The difficulty with this target was charge. It is a small, helical protein crowded with lysines and arginines, with glutamates scattered among them and only a few small greasy patches in between. A binder had to answer the positive charges, avoid crowding the negative ones, and still find somewhere to bury nonpolar side chains. The target was small ribosomal subunit protein bS20 from Chlamydiota, possibly just one domain of it, and the binder was a nanobody, whose three CDR loops usually do most of the gripping.

The target read: MAEKEAKKKEKRSTAFKRDLQNRKKRADNRVFKSRVRTAIRRFEEVVAKNEQESVAETLSVVYALMDKGVKKGLYKLNMASRTKSRLAAKAARAK

The starting nanobody read: DVQLQASGGGSVQAGGSLRLSCVASQNISDDDLVGWYRQVPGSQRERVALIWVGVEELAGSVEGRFTISRDNAKNSIYLQMNNLKPEDSAVYYCRANIKSIYWGQGTQVTVSS

Here is the predicted structure of the unmutated complex.
Amino acid sequence: MAEKEAKKKEKRSTAFKRDLQNRKKRADNRVFKSRVRTAIRRFEEVVAKNEQESVAETLSVVYALMDKGVKKGLYKLNMASRTKSRLAAKAARAK
Amino acid sequence: DVQLQASGGGSVQAGGSLRLSCVASQNISDDDLVGWYRQVPGSQRERVALIWVGVEELAGSVEGRFTISRDNAKNSIYLQMNNLKPEDSAVYYCRANIKSIYWGQGTQVTVSS
Repeated sequence: MAEKEAKKKEKRSTAFKRDLQNRKKRADNRVFKSRVRTAIRRFEEVVAKNEQESVAETLSVVYALMDKGVKKGLYKLNMASRTKSRLAAKAARAK
Repeated sequence: DVQLQASGGGSVQAGGSLRLSCVASQNISDDDLVGWYRQVPGSQRERVALIWVGVEELAGSVEGRFTISRDNAKNSIYLQMNNLKPEDSAVYYCRANIKSIYWGQGTQVTVSS
């Protein structure tokens, strides 16, 4: 009786720990994606203002974020490459 | 306007360590792009490290030896420099890109062989 109860409680605790880990991973991914959006938005703002040094800095960080997103399994390589190319073209047009 | 005060430079032997500090006169947040640049006389100012939106980017020549960090409660940005080499000798400038670009006054780092 006690051994079956302990096993039952251990199994429920393990399922609870997995649920907490899944919620934390989802929250971490939302934070990461929010940071990517912020970086791209800032890049587009500095491009519109034609601030050349800021364009280079913000683009560099966006590239690093895209690469990190691929490493984390959040972005496919082809999607990250297309995003980088699209933003690089915006930087080139702004001069 | 934002004022940036850099400190922590000095003279060290090769293989030594230094920690540079930069204090901003107003609040900075993770959404503000901040970093360190360095300049040797006669050369262009080169980017050493950036930190923005929780991501650190280090120049290849200092990767693995330098670490950039920030303490937003103290409005401070740090550059921990380990295993220093003579080629790391330069004036180090902190830079913040908040809504405008602000530079610190620089702090000299000299590494003797």

Everything here, structures and outcomes alike, was computed; nothing was measured at the bench. Residues were numbered straight along each chain. At the outset the model could not place the starting nanobody on the target with any assurance, so its contacts were unknown. Each variant was compared with the parent sequence, meaning the best design so far.

We began in the second CDR loop, with V to D at position 53. No trustworthy contact could be assigned to the old valine. Computed binding went down, and the parent sequence stayed as it was. The aspartate had no dependable placement either, so the contacts could not explain the drop.

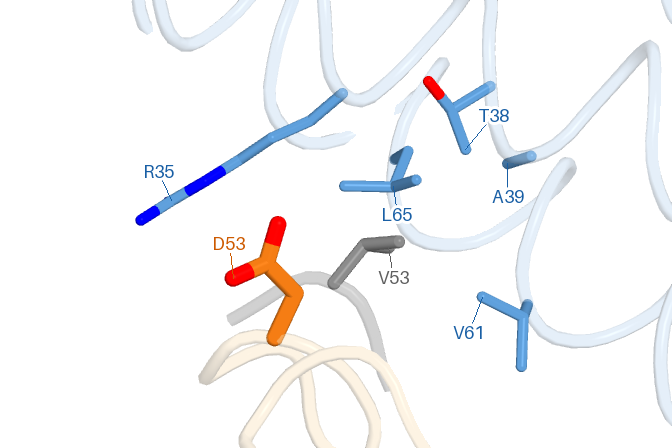
V to D at position 53, with target residues R35, T38, A39, V61 and L65. Only one of the repeated predictions is pictured each time, with dashes for its possible hydrogen bonds; the text goes by what most predictions agree on, which may be fewer bonds.

The next variant carried two mutations, L to N at position 33 in the first CDR loop and G to P at position 54 in the second. Neither old residue had a reliable contact. Computed binding went down again, and the parent sequence was kept. With no dependable pose before or after, the loss could not be assigned to either mutation.

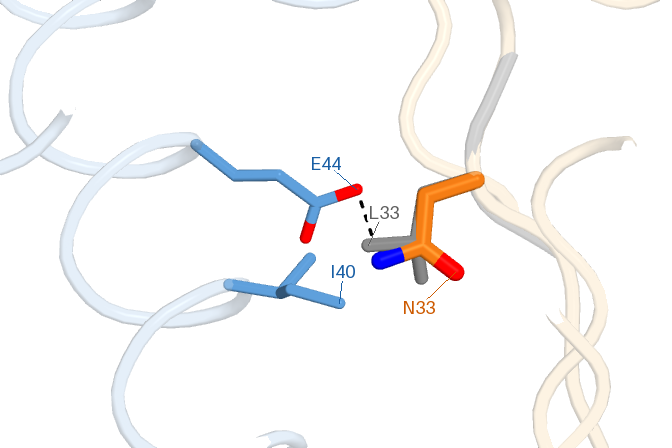
L to N at position 33, with the old binder laid onto the new pose, near target residues I40 and E44.

Position 54 came up again, this time alone: G to H. The glycine still had no contact we could rely on. This variant also lost computed binding and was set aside. Histidine is much larger than glycine, which may have mattered, but the model showed no contact to support that.

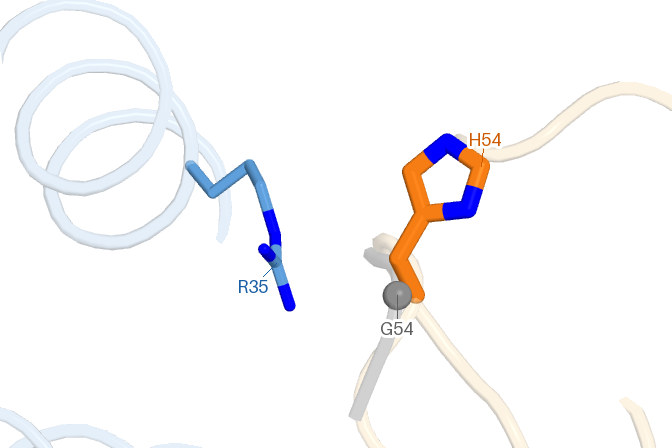
G to H at position 54, with target residue R35.

Then came the third CDR loop, and I to T at position 101. The isoleucine, too, had no dependable contact. Computed binding went up, and this variant became the parent sequence. The model now placed the binder well enough to read contacts, with T101 lightly touching the target's S54. A small polar side chain plausibly suited a polar neighbor better than a greasy one did.

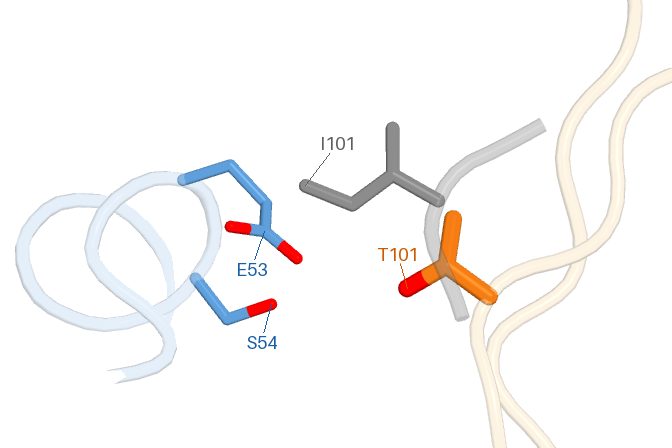
I to T at position 101, with target residues E53 and S54.

L to Y at position 58 followed, near the end of the second CDR loop. The leucine made no lasting contact with the target. Up went computed binding once more, and Y58 was carried forward. Yet the tyrosine made no lasting contact either, so the interface did not tell us why it helped.

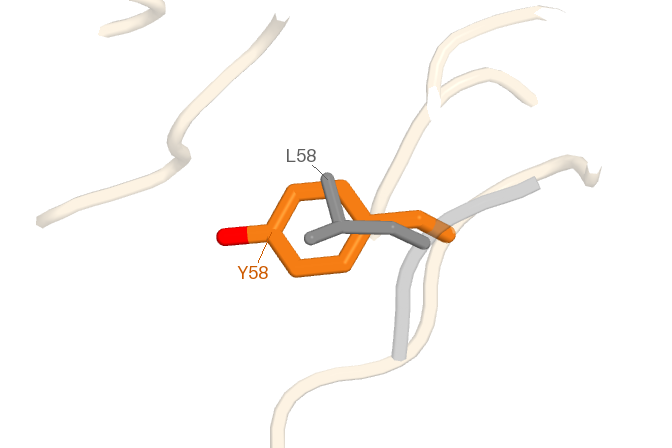
L to Y at position 58, where no target residue is close enough to be drawn.

L to Y at position 50 took us deeper into the second CDR loop. In the parent sequence, L50 lay against the target's E57. Computed binding went down sharply, and the leucine was retained. The model lost its reliable placement of the tyrosine, perhaps because the larger aromatic ring did not fit where leucine had.

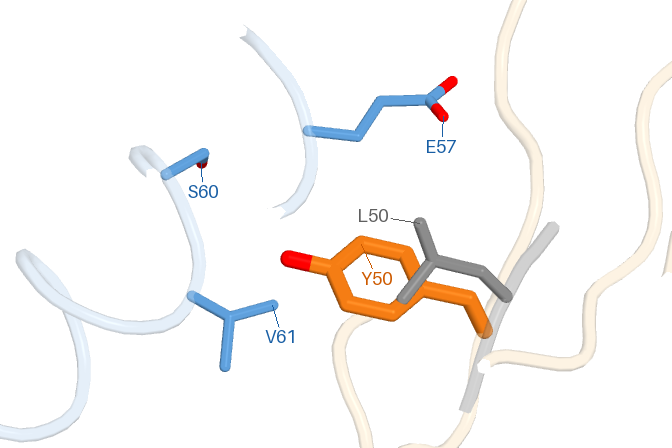
L to Y at position 50, with target residues E57, S60 and V61.

Two mutations came together next: D to I at position 31, in the first CDR loop, and N to Y at position 97, in the third. D31 had rested against the target's T38, while N97 had hydrogen-bonded to its R42. Computed binding fell steeply, and the parent sequence stood. Neither new residue had a trustworthy contact. The pair removed a negative charge and a small polar group from a surface rich in arginine, but the variant could not say which loss counted.

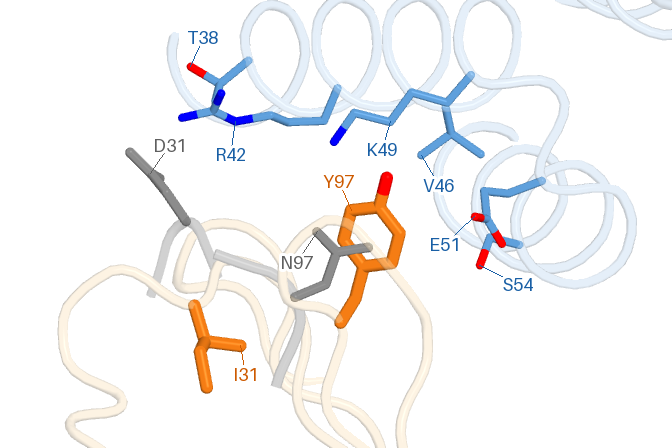
D to I at position 31 and N to Y at position 97, with target residues T38, R42, V46, K49, E51 and S54.

Back at position 33, the mutation was L to E. The leucine had made light contact with the target's E57 and T58. There was a large drop in computed binding, and L33 remained. No dependable contact survived for the glutamate. Like charges repel, so a negative side chain facing the target's E57 was a likely problem.

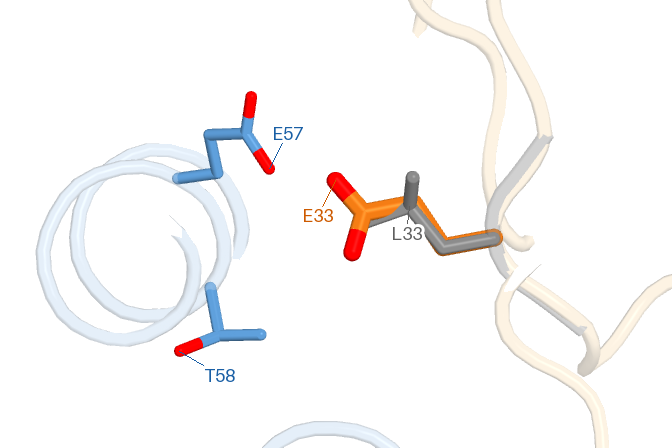
L to E at position 33, with the variant laid onto the earlier design's pose, near target residues E57 and T58.

The same leucine was then changed to isoleucine, L to I at position 33, starting from the same light touch on the target's E57 and T58. Computed binding barely moved, and the parent sequence was kept. I33 rested more fully on the target's E57, and the binder's R95 gained a salt bridge with the target's E53, but D31 and V53 both let go of T38. Isoleucine is as greasy as leucine and the same size, which fits the near-tie.

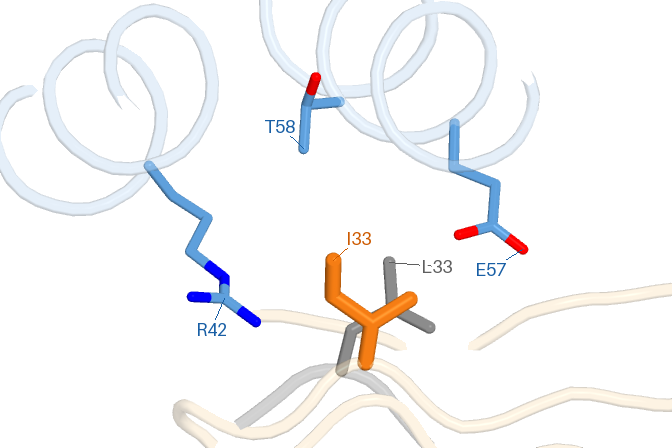
L to I at position 33, with target residues R42, E57 and T58.

Another pair followed: G to Q at position 54 and I to V at position 98. G54 had only brushed the target's R35, while I98, in the third CDR loop, had used its backbone to hydrogen-bond to R42. Computed binding went down by a wide margin, and both original residues stayed. Neither replacement had a dependable contact. Glutamine was much the bigger change in size, but the pairing left the blame open.

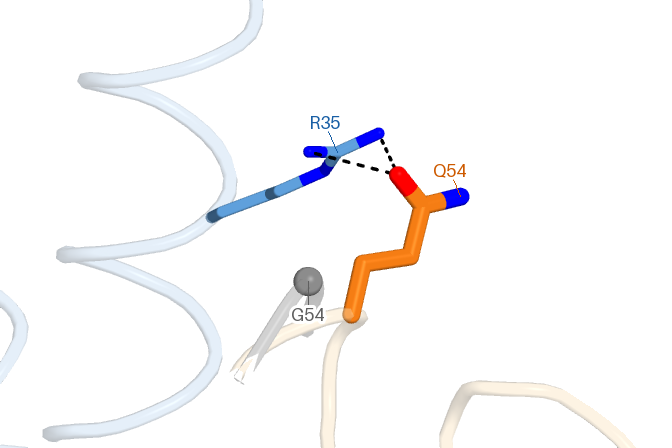
G to Q at position 54, with target residue R35.

L to G at position 33 removed the side chain altogether, and with it whatever L33 had offered to the target's E57 and T58. Computed binding dropped heavily, and the parent sequence went on unchanged. The model no longer placed this residue reliably. Glycine has no greasy side chain to contribute, which probably explains much of the loss.

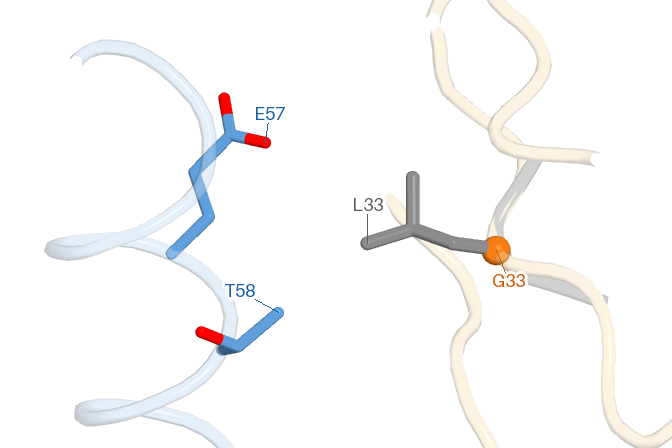
L to G at position 33, with target residues E57 and T58.

K to T at position 99 tested the third CDR loop. K99 had hydrogen-bonded to the target's K49 through its backbone. Computed binding stayed about level, so the parent sequence kept its lysine. T99 made the same backbone bond, which suggests that the side chain was replaceable. Elsewhere the binder's D31 and D32 both engaged the target's R42, and N97 reached E51, yet these extra contacts brought no predicted gain.

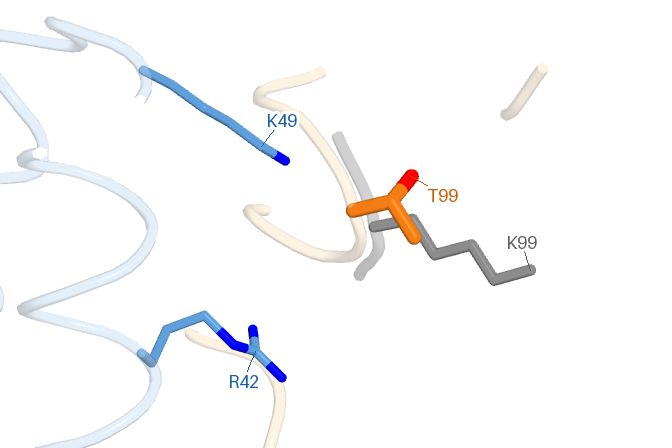
K to T at position 99, with target residues R42 and K49.

Position 50 returned with a gentler mutation, L to V, again replacing a leucine that lay against the target's E57. Computed binding went down, though not as far as with tyrosine, and L50 was kept. The whole binder shifted. V50 only grazed the target's E57 and V61, D31 left T38, and the binder's own E57 lost its hydrogen bond to S60, while R47 picked one up there. Valine is shorter than leucine and may simply have filled the space less well.

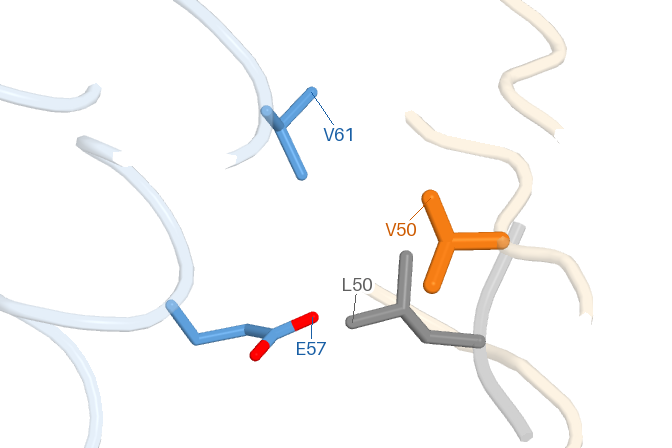
L to V at position 50, with target residues E57 and V61.

D to T at position 31 put that aspartate to the test by itself. It had been resting against the target's T38. Computed binding fell far, and D31 stayed. The threonine had no reliable contact. It is polar but uncharged, so the likely loss was the negative charge, close to the target's R41 and R42.

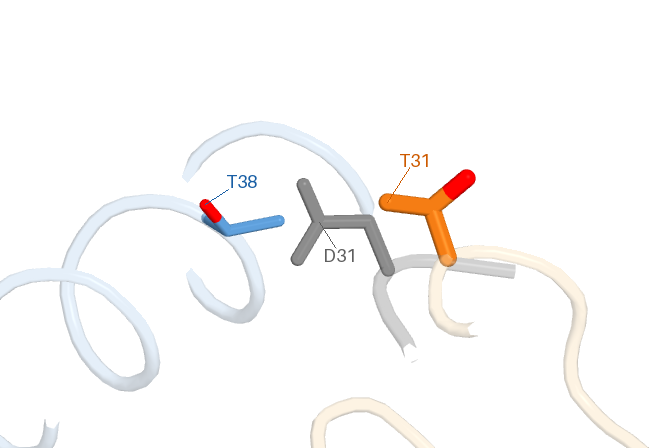
D to T at position 31, with target residue T38.

The next variant joined L to R at position 50 with N to D at position 97. The old leucine had packed against the target's E57, and the old asparagine had hydrogen-bonded to R42. Computed binding went down severely, and the parent sequence held. Neither newcomer was placed dependably. On charge alone, arginine near a glutamate and aspartate near an arginine both looked reasonable, so the contacts did not explain the failure.

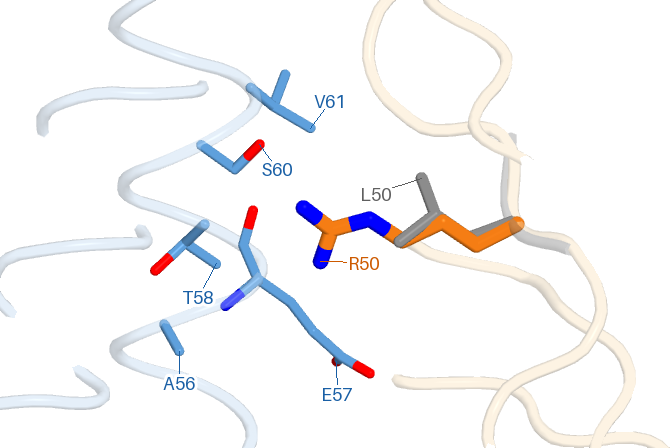
L to R at position 50, with the variant laid onto the earlier design's pose, near target residues A56, E57, T58, S60 and V61.

L to Y at position 50 then reappeared, now with I to M at position 98. L50 had its usual place against the target's E57, and I98 its backbone hydrogen bond to R42. Computed binding took another large fall, and neither mutation was adopted. Both contacts became unreliable. Y50 had done as badly alone in this same parent sequence, so it could account for the result, leaving M98 unjudged.

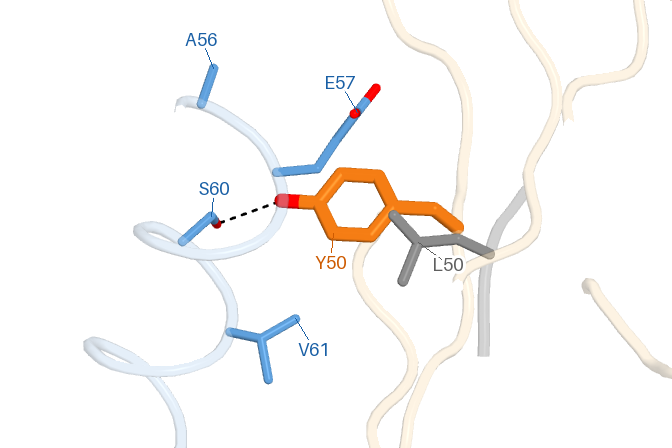
L to Y at position 50, with target residues A56, E57, S60 and V61.

A further pair combined L to N at position 33 with N to I at position 97. L33 had lightly touched the target's E57 and T58, and N97 had hydrogen-bonded to R42. Computed binding was far lower, and the parent sequence was retained. Neither new side chain had a trustworthy contact. The two had in effect swapped character, polar for greasy and greasy for polar, and either change might have hurt.

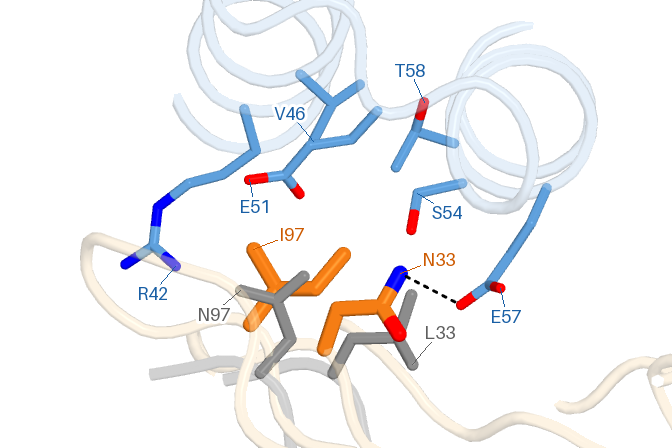
N to I at position 97 and L to N at position 33, with target residues R42, V46, E51, S54, E57 and T58.

I to A at position 98 trimmed a side chain whose residue had met the target's R42 through a backbone hydrogen bond. Computed binding was essentially unchanged, and I98 stayed in the parent sequence. A98 only skimmed R42, without the hydrogen bond. Neither the larger side chain nor that single bond seemed essential.

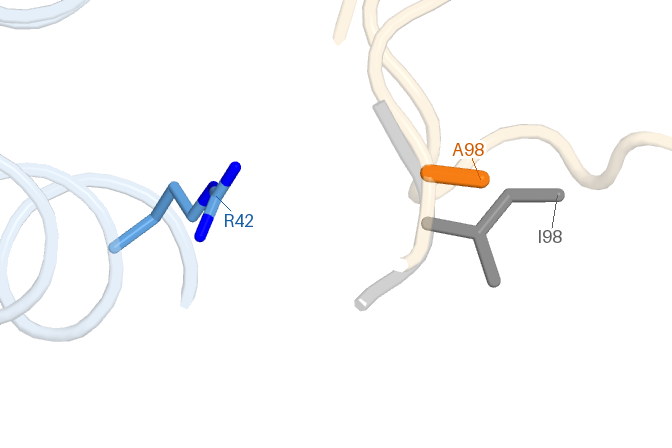
I to A at position 98, with target residue R42.

The variant after that changed two residues of the second CDR loop, W to L at position 52 and E to L at position 57. W52 had spread across the target's A39, R42, T58 and V61; the binder's E57 had packed against S60 and hydrogen-bonded to it. Computed binding went up by a large step, and both leucines entered the parent sequence. L52 now packed on V61 alone, and L57 on S60 and V61. D31 gained a salt bridge with R41 and a backbone hydrogen bond to R42, and L33 reached S54. Two leucines beside a valine make a sensible greasy cluster, but the mutations were never separated, so the credit is shared.

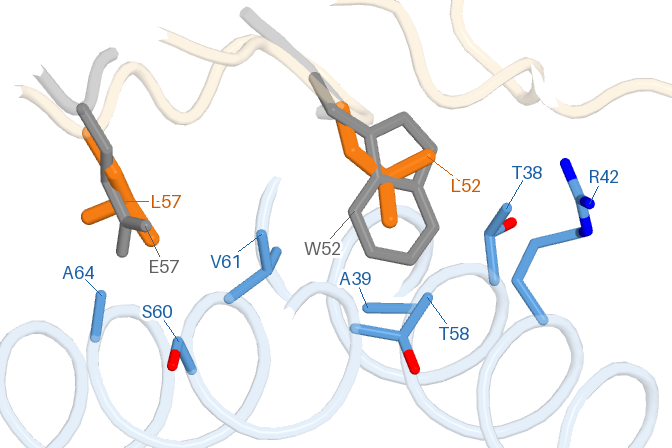
W to L at position 52 and E to L at position 57, with target residues T38, A39, R42, T58, S60, V61 and A64.

That variant was the best of the series, with a large predicted gain over the start and a modelled pose that could be read with confidence. It carried four mutations: L52, L57, Y58 and T101.

The final nanobody read: DVQLQASGGGSVQAGGSLRLSCVASQNISDDDLVGWYRQVPGSQRERVALILVGVELYAGSVEGRFTISRDNAKNSIYLQMNNLKPEDSAVYYCRANIKSTYWGQGTQVTVSS

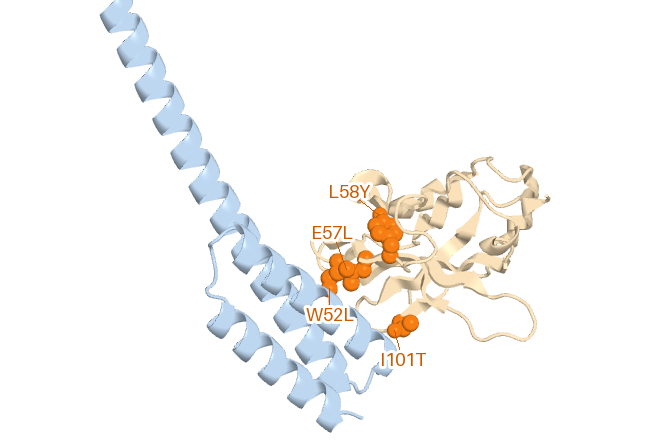
The whole final complex, with the target in pale blue, the binder in pale orange, and the side chains that differ from the start as orange spheres.

So what did this target want? The predictions favored negative charge in the first CDR loop, facing the arginines. D31 paired with the target's R41, and both mutations away from aspartate there came with steep losses, one of them on its own. D32 paired with R42 but was never varied.

They favored greasy side chains of the right size around the target's E57 and V61. At position 33, leucine and isoleucine were nearly equal, while glycine and glutamate failed; asparagine lost ground both times, always alongside another mutation. Position 50 favored leucine over valine and, more strongly, over tyrosine; arginine failed only in company. Leucines at 52 and 57 were favored as a pair, next to V55, which packed on V61 and L65. V53 was better left as valine than made aspartate, though that test came before any pose could be trusted.

Glycine looked safest at position 54: histidine lost alone, while proline and glutamine lost in pairs. In the third CDR loop, R95 answered the target's E57, and N97 hydrogen-bonded to R42, E51 and S54. Asparagine is the cautious choice at 97, since every replacement lost, but none was tried alone. T101 was favored over isoleucine and ended up hydrogen-bonded to E51. Positions 98 and 99 were more forgiving, accepting alanine and threonine respectively, and Y58 helped for reasons the contacts did not reveal.

What the predictions warned against was a negative charge facing the target's E57, an uncharged residue in place of D31, and a side chain too large or too small at position 50.